# Nanobody mutations against a DUF7344 domain-containing protein

Target, a DUF7344 domain-containing protein from Natrialbaceae: MDSPNGPEIRNTQMEHLSFDTVFSLLSHRRRRVVLELLLTHDRALTLRDLRNGIVEKEHGAEIVAVNNDQVKQTLVSLHHIHIPVLAEAGLVIYDQDRMIVEPTEKIGLLEPLLSYSSNK

Starting nanobody, numbered sequentially like the target: QVQLQESGGGLVQPGGSLRLSCAASGRTLTNGLASWFRQAPGKEREFVATAVLGRDLTFYADSVQGRFTVSRDNAKNTVYLQMNSLKPEDTAVYYCAIPDFDSDEDNSAYWGQGTQVTVSS

The predicted pose of the binder on its target:
């Protein structure tokens, strides 16, 4: 719904996304990779897309060359831990039935904090 | 694997200045975030300032904007917080912190032990 205060702009209090919360969210490698992938692609991604991106970063290889247990663990951690935490913070919308993760407008606020460190 | 050590705190009168230092060891601070937080007695910890390492980009809490400046000295692997026009409400223990972007552990970050700043006449 377009809010009556639709262009309400708050730099440090944007809908309860404090820097304490941002600091905590960025304090995990997999959450950082998820955020970077969503910012880079700027569209909804499946949980499998995110899993593959994480596995590739962690092992430097395509998913088919990585241990099956590690691939499964990555998906499990995304589904049960990382995506829910990001959704609770309002950074993504998670359609659990379809396993689709859509970035919200808020995710752009994190771009200045992330894009630099992922650039190897 | 990063250890952080704050220094530079002390007792100062209102309107005075202090410069806090956060010296890092164990890893060179070339990228990521270096943040300052503070905690006054009986209050929750609050954000003060952040430098985005490797970019010319900083963020400040509204309460300190225009009075505090964060900077870094790469040769000394140190981040600074210059605090000017200090007010009694700036009294707190100041912490520097760096999120661990590479950790598999949730909420993994490096924190210093803190340095006390007291602003009193």
């Amino acid at each position: 719904m377009d809010s009556p205060n639709g262009p309400e702009i708050r730099n440090t209090q944007m809908e309860h996304l404090s820097f304490d919360t941002v600091f905590s969210l960025l304090s995990h490698r997999r959450r950082r990779v998820v955020l970077e992938l969503l910012l880079t692609h700027d569209r909804a991604l499946t949980l499998r897309d995110l899993r593959n991106g994480i596995v590739e970063k962690e092992h430097g290889a395509e998913i088919v060359a990585v241990n099956n247990d590690q691939v499964k663990q990555t998906l499990v951690s995304l589904h049960h831990i990382h995506i829910p935490v990001l959704a609770e913070a309002g950074l993504v919308i998670y359609d659990q039935d379809r396993m689709i993760v859509e970035p919200t407008e808020k995710i752009g606020l994190l771009e200045p904090l992330l894009s630099y460190s992922s650039n190897k | 694997q990063v250890q952080l050590q704050e220094s530079g705190g002390g007792l100062v009168q209102p309107g005075g200045s202090l410069r806090l230092s956060c010296a890092a060891s164990g890893r060179t601070l070339t990228n990521g975030l270096a943040s300052w937080f503070r905690q006054a007695p009986g209050k929750e910890r609050e954000f003060v300032a952040t430098a985005v390492l490797g970019r010319d980009l900083t963020f400040y809490a509204d309460s300190v904007q225009g009075r505090f400046t964060v900077s870094r000295d790469n040769a000394k692997n140190t981040v600074y917080l210059q605090m000017n026009s200090l007010k009694p409400e700036d009294t707190a223990v100041y912490y520097c912190a760096i999120p661990d972007f590479d950790s598999d552990e949730d909420n993994s970050a490096y924190w210093g032990q803190g340095t006390q700043v007291t602003v009193s006449s």

All structures and effects here come from comparing computed models, and none is measured.

## Step 1: A to W at position 97

This CDR3 mutation ranks far worse than the starting design, which remains the template. The small A97 rests against target F23, whereas with tryptophan the model finds no reliable binding arrangement. There is probably too little room for so large a ring.

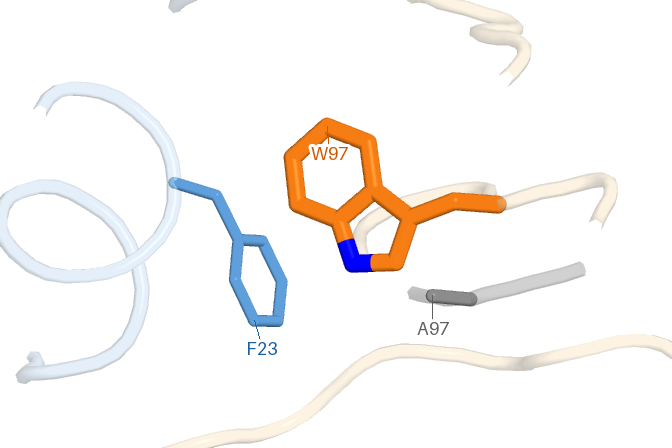
A to W at position 97 beside target F23, with the old side chain gray, the new one orange and target residues blue. Only one of the repeated predictions is pictured each time, with dashes for its possible hydrogen bonds; only those that persist from model to model count as bonds in the text.

## Step 2: D to R at position 104

Predicted affinity increases greatly, and this CDR3 variant becomes the template. D104 forms a salt bridge with target R29 and a backbone hydrogen bond to target H28, but lies near the like-charged target E58. R104 only grazes R29 and E58.

The nanobody shifts, adding hydrogen bonds from its N31 to target S115 and its R55 to the target L114 backbone, while its D106 loses a salt bridge to target R31. The benefit may come from relieving repulsion with E58 or from the new placement.

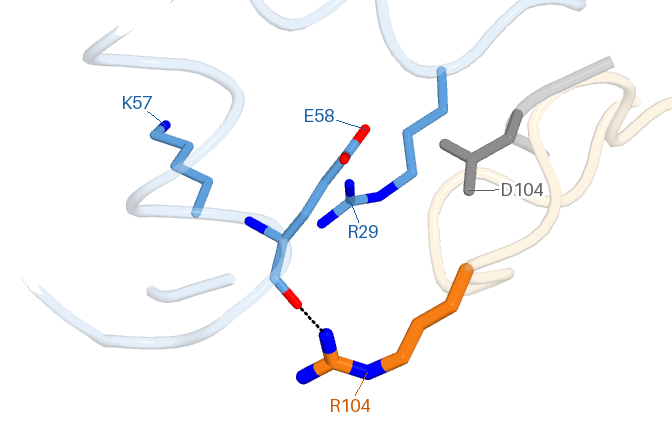
D to R at position 104 near target R29, K57 and E58, with the old binder overlaid on the new pose.

## Step 3: R to N at position 55, P to G at 99, S to H at 108

The variant is predicted to bind more weakly and is dropped. In CDR2, R55 hydrogen-bonds to the backbone of target P112 and L114, while N55 bonds to target S115 instead. In CDR3, glycine gives up most of proline's packing on target F23 and S27. H108 keeps the backbone pairing with S27 but loses serine's other bonds, to S27 and target R32. The pose also moves, and no single mutation can be blamed.

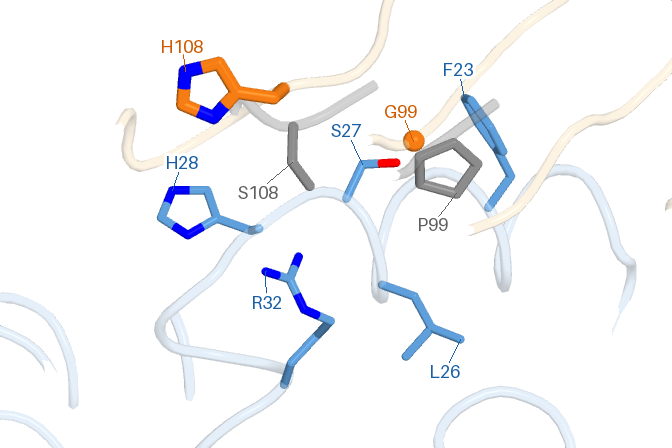
S to H at position 108 and P to G at 99, with target F23, L26, S27, H28 and R32.

## Step 4: F to Y at position 101

By the model, this CDR3 variant is far less likely to bind, so the template stands. F101 lies against target L26 and R32. Tyrosine keeps R32 and bonds to it through its backbone, but loses L26, and hydrogen bonds to target R29, L114 and S115 disappear elsewhere. The added hydroxyl may fit poorly beside a nonpolar leucine.

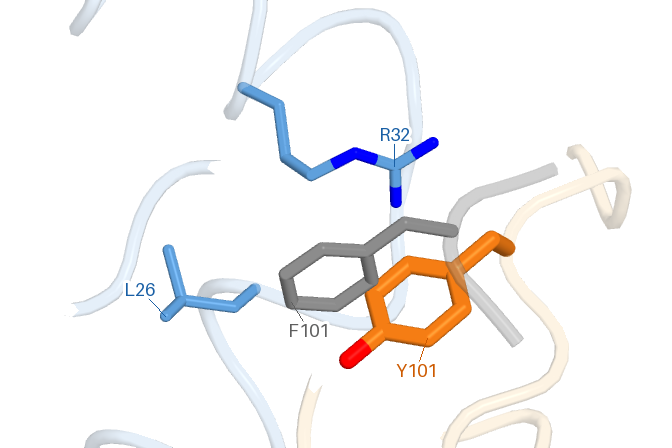
F to Y at position 101 with target L26 and R32, the old binder overlaid on the new pose.

## Step 5: S to R at position 103

Predicted affinity decreases sharply, and serine stays. S103 in CDR3 only brushes target R29 and R32, and arginine only brushes R29. Yet the nanobody moves, losing contacts with target I9, L114 and S115. A long, positive side chain near the target's arginines plausibly disturbs the loop.

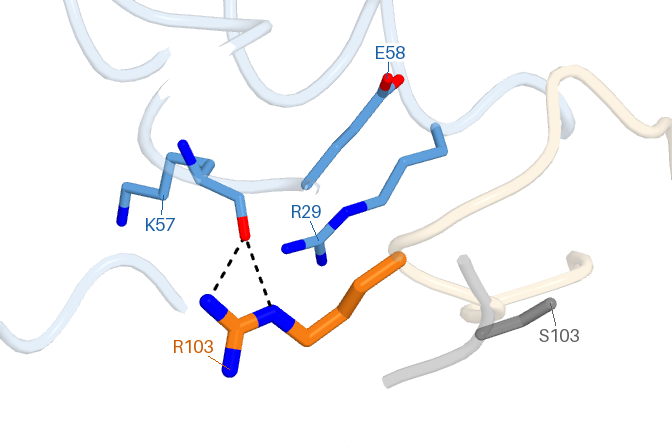
S to R at position 103 near target R29, K57 and E58, with the old binder overlaid on the new pose.

## Step 6: S to D at position 108

The ranking hardly moves, and the template is kept. Aspartate loses serine's hydrogen bonds to target S27 and R32, making only slight contact with target S27 and H28. Binder D106 gains packing on target R30, which may compensate, or the lost bonds may contribute little.

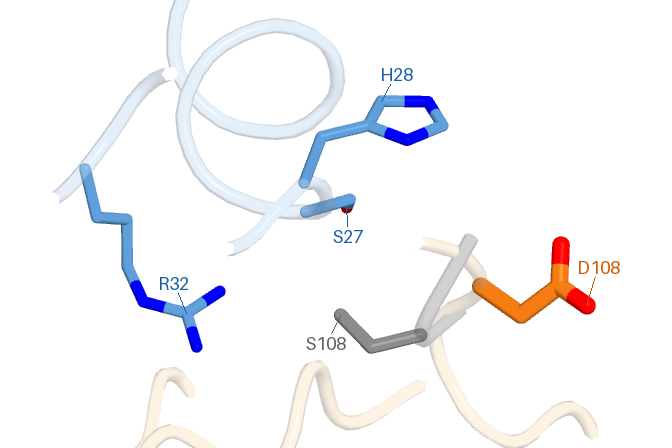
S to D at position 108, with target S27, H28 and R32.

## Step 7: N to T at position 31, A to G at 34, P to I at 99

This combination is predicted to bind much more tightly and becomes the template. In CDR1, T31 loses asparagine's hydrogen bond to target S115, and neither residue at 34 has a lasting target contact. I99 keeps proline's packing on target F23 and S27 and adds L26. Nearby, binder D106 gains hydrogen bonds to the backbone of target R29 and R30.

Isoleucine's branched, nonpolar side chain suits the F23 and L26 surface, making it a plausible contributor, although this step cannot separate the mutations.

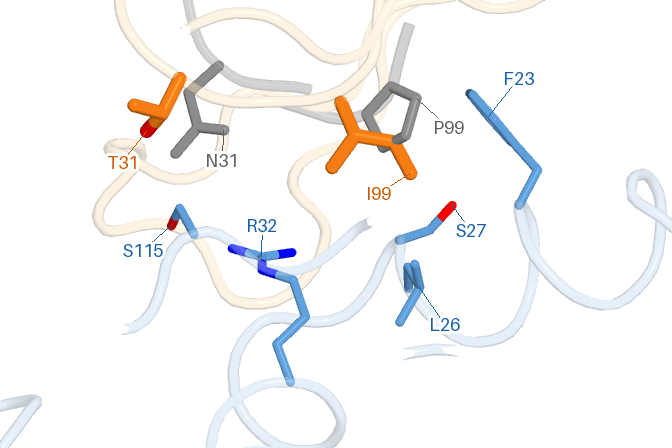
P to I at position 99 and N to T at 31, with target F23, L26, S27, R32 and S115.

## Step 8: F to L at position 101

Leucine ranks worse, so phenylalanine stays. In this template F101 touches target R32 and L114, while L101 reaches only R32. Together with the tyrosine result, this suggests that the site needs the reach of a ring without a polar tip.

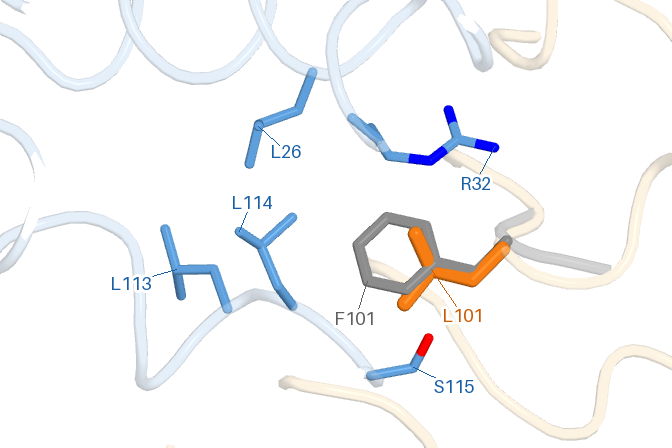
F to L at position 101, with target L26, R32, L113, L114 and S115.

## Step 9: L to F at position 57, S to E at 103, D to L at 106

Predicted affinity is essentially unchanged, and none of these is carried forward. In CDR2, F57 loosens leucine's contact with target P112. E103, like serine, scarcely meets target R29. L106 loses aspartate's hydrogen bonds to target H28 and the R29 and R30 backbone, but retains packing on H28 and R30 and main-chain pairing with R29. Those retained contacts may be sufficient, though opposing effects could also cancel.

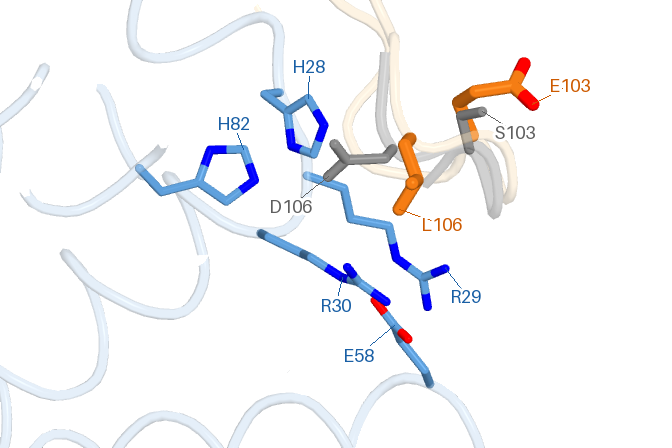
D to L at position 106 and S to E at 103, with target H28, R29, R30, E58 and H82.

## Step 10: E to Y at position 105

The variant is about as likely to bind, by the model, and the template stays. Both side chains at this CDR3 position make only glancing contact with target R29, which probably explains why such different chemistries are tolerated.

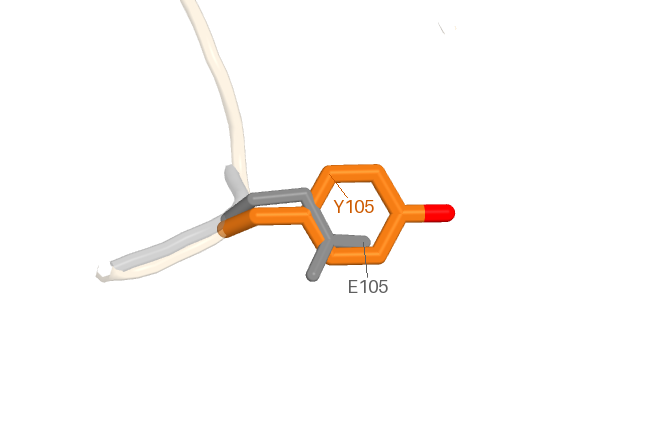
E to Y at position 105, with no target residue close enough to draw.

## Step 11: T to S at position 50

Serine ranks level with the template and is not adopted. Both residues at this CDR2 position sit against target F19, so threonine's extra methyl group appears dispensable.

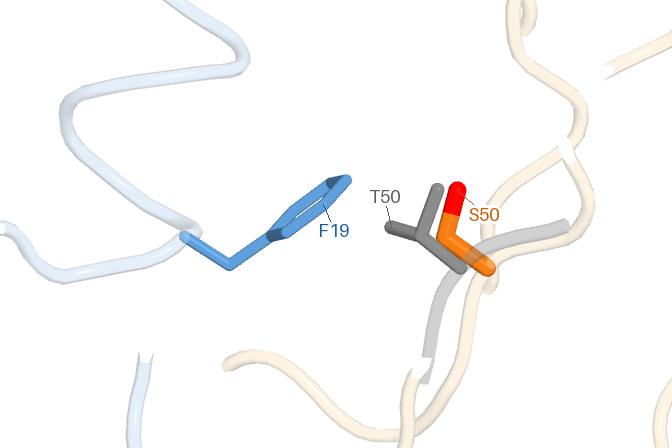
T to S at position 50 beside target F19.

## Step 12: T to N at position 31

Restoring asparagine leaves predicted affinity about the same, and T31 stays. Neither residue holds a target contact here, and the earlier bond to target S115 does not return. The gain in step 7 therefore probably comes from G34, I99 or both.

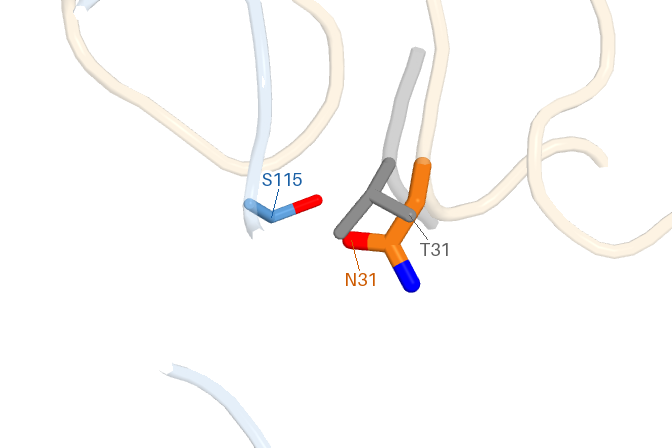
T to N at position 31, with target S115.

## Step 13: T to F at position 50

The model sees no clear difference, so threonine is retained. Phenylalanine contacts target F19 as threonine does, while packing on target L113 passes from binder L33 to V52. Bringing a second aromatic ring to F19 offers no evident advantage.

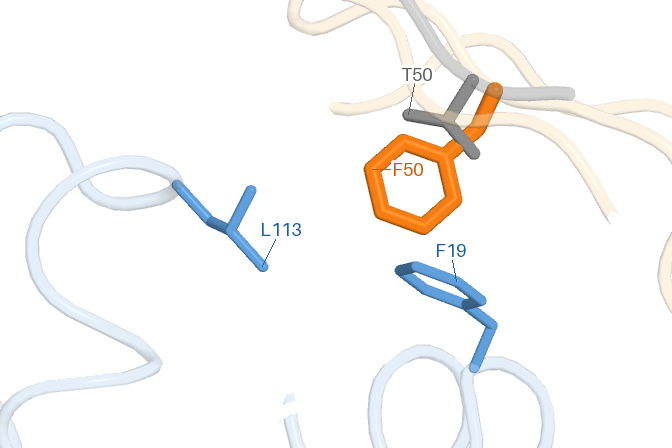
T to F at position 50, with target F19 and L113.

## Step 14: T to V at position 50, R to K at 55, S to D at 103

This variant is predicted to bind about as tightly and does not replace the template. V50 still meets target F19, and K55 preserves arginine's bonds to the backbone of target P112 and L114, as befits another long, positive donor. D103 remains marginal to target R29. Both acidic residues at 103 are thus tolerated in combinations, consistent with arginine's charge being the problem in step 5.

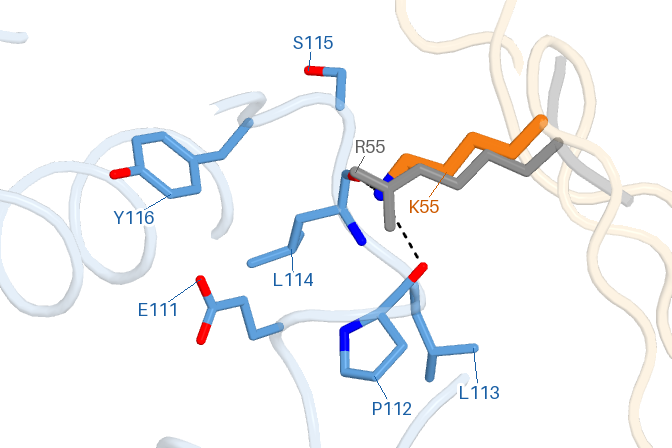
R to K at position 55, with target E111, P112, L113, L114, S115 and Y116.

## Step 15: T to W at position 50

Predicted affinity holds steady, and the template is unchanged. Tryptophan extends the contact from target F19 to V22, F23 and L113. However, binder L33 loses target L113 and binder F59 loses target I9, so the large ring may simply redistribute packing.

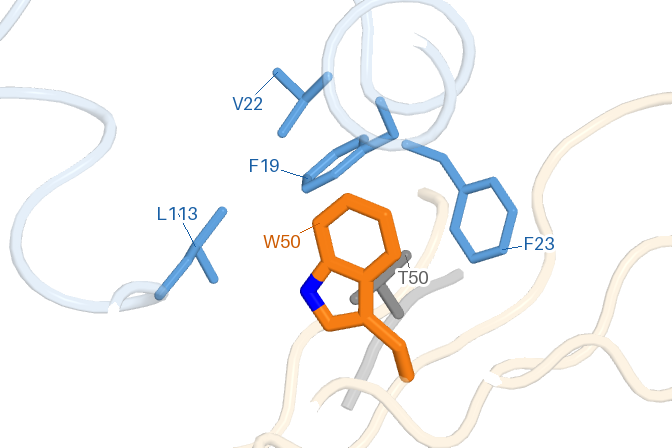
T to W at position 50, with target F19, V22, F23 and L113.

## Step 16: T to N at position 50, I to N at 99, E to S at 105

The combination ranks worse and is discarded. N50 still touches target F19, and S105 stays peripheral to target R29. N99 keeps target F23 and S27 and adds a hydrogen bond to the F23 backbone, but loses L26. Binder D106 also loses the bonds gained in step 7. Since positions 50 and 105 tolerate other substitutions, the polar residue at 99 is the likeliest cause, though it is not tested alone.

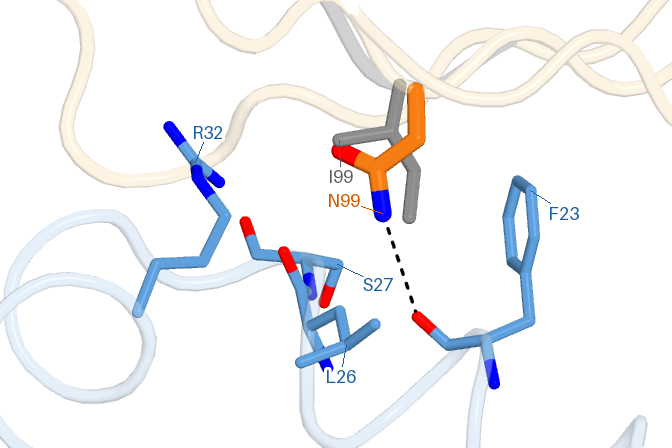
I to N at position 99, with target F23, L26, S27 and R32.

## The final design

The best design is the template from step 7, with a confidently modelled interface and a far better ranking than the start. It carries N to T at position 31, A to G at 34, P to I at 99 and D to R at 104.

Final sequence: QVQLQESGGGLVQPGGSLRLSCAASGRTLTTGLGSWFRQAPGKEREFVATAVLGRDLTFYADSVQGRFTVSRDNAKNTVYLQMNSLKPEDTAVYYCAIIDFDSREDNSAYWGQGTQVTVSS

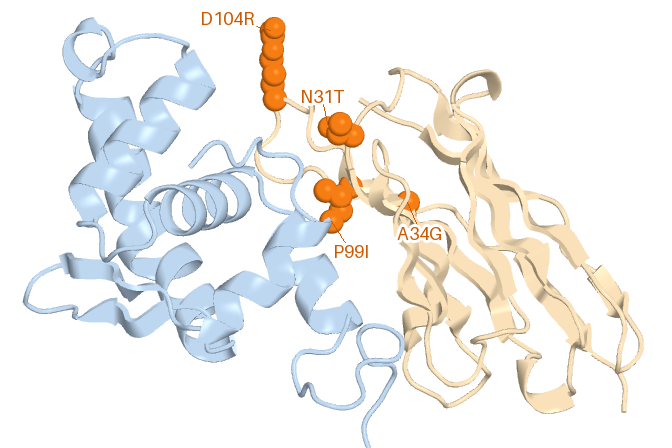
The final complex, with the target pale blue, the binder pale orange and side chains that differ from the start as orange spheres.

## What this target wants

The predictions favor nonpolar packing on the target's helical surface at F19, F23 and L26. Binder F47 and F59 cover F19, while S35, F37, A97, I99 and W111 surround F23. The preferred side chains are small at binder position 97, branched and hydrophobic at 99 (alongside G34), and phenylalanine at 101, against target R32 and L114.

Around this core, binder positions 106 and 108 pair with the backbone of target R29 and S27, though their side chains appear replaceable. Arginine or lysine at binder position 55 reaches the backbone of target P112 and L114, and arginine is strongly favored over aspartate at 104, near target E58. Binder positions 31, 50 and 105 tolerate the single substitutions tried, without gain.

The models argue against tryptophan at 97, tyrosine or leucine at 101, arginine at 103 and, less certainly, glycine or asparagine at 99.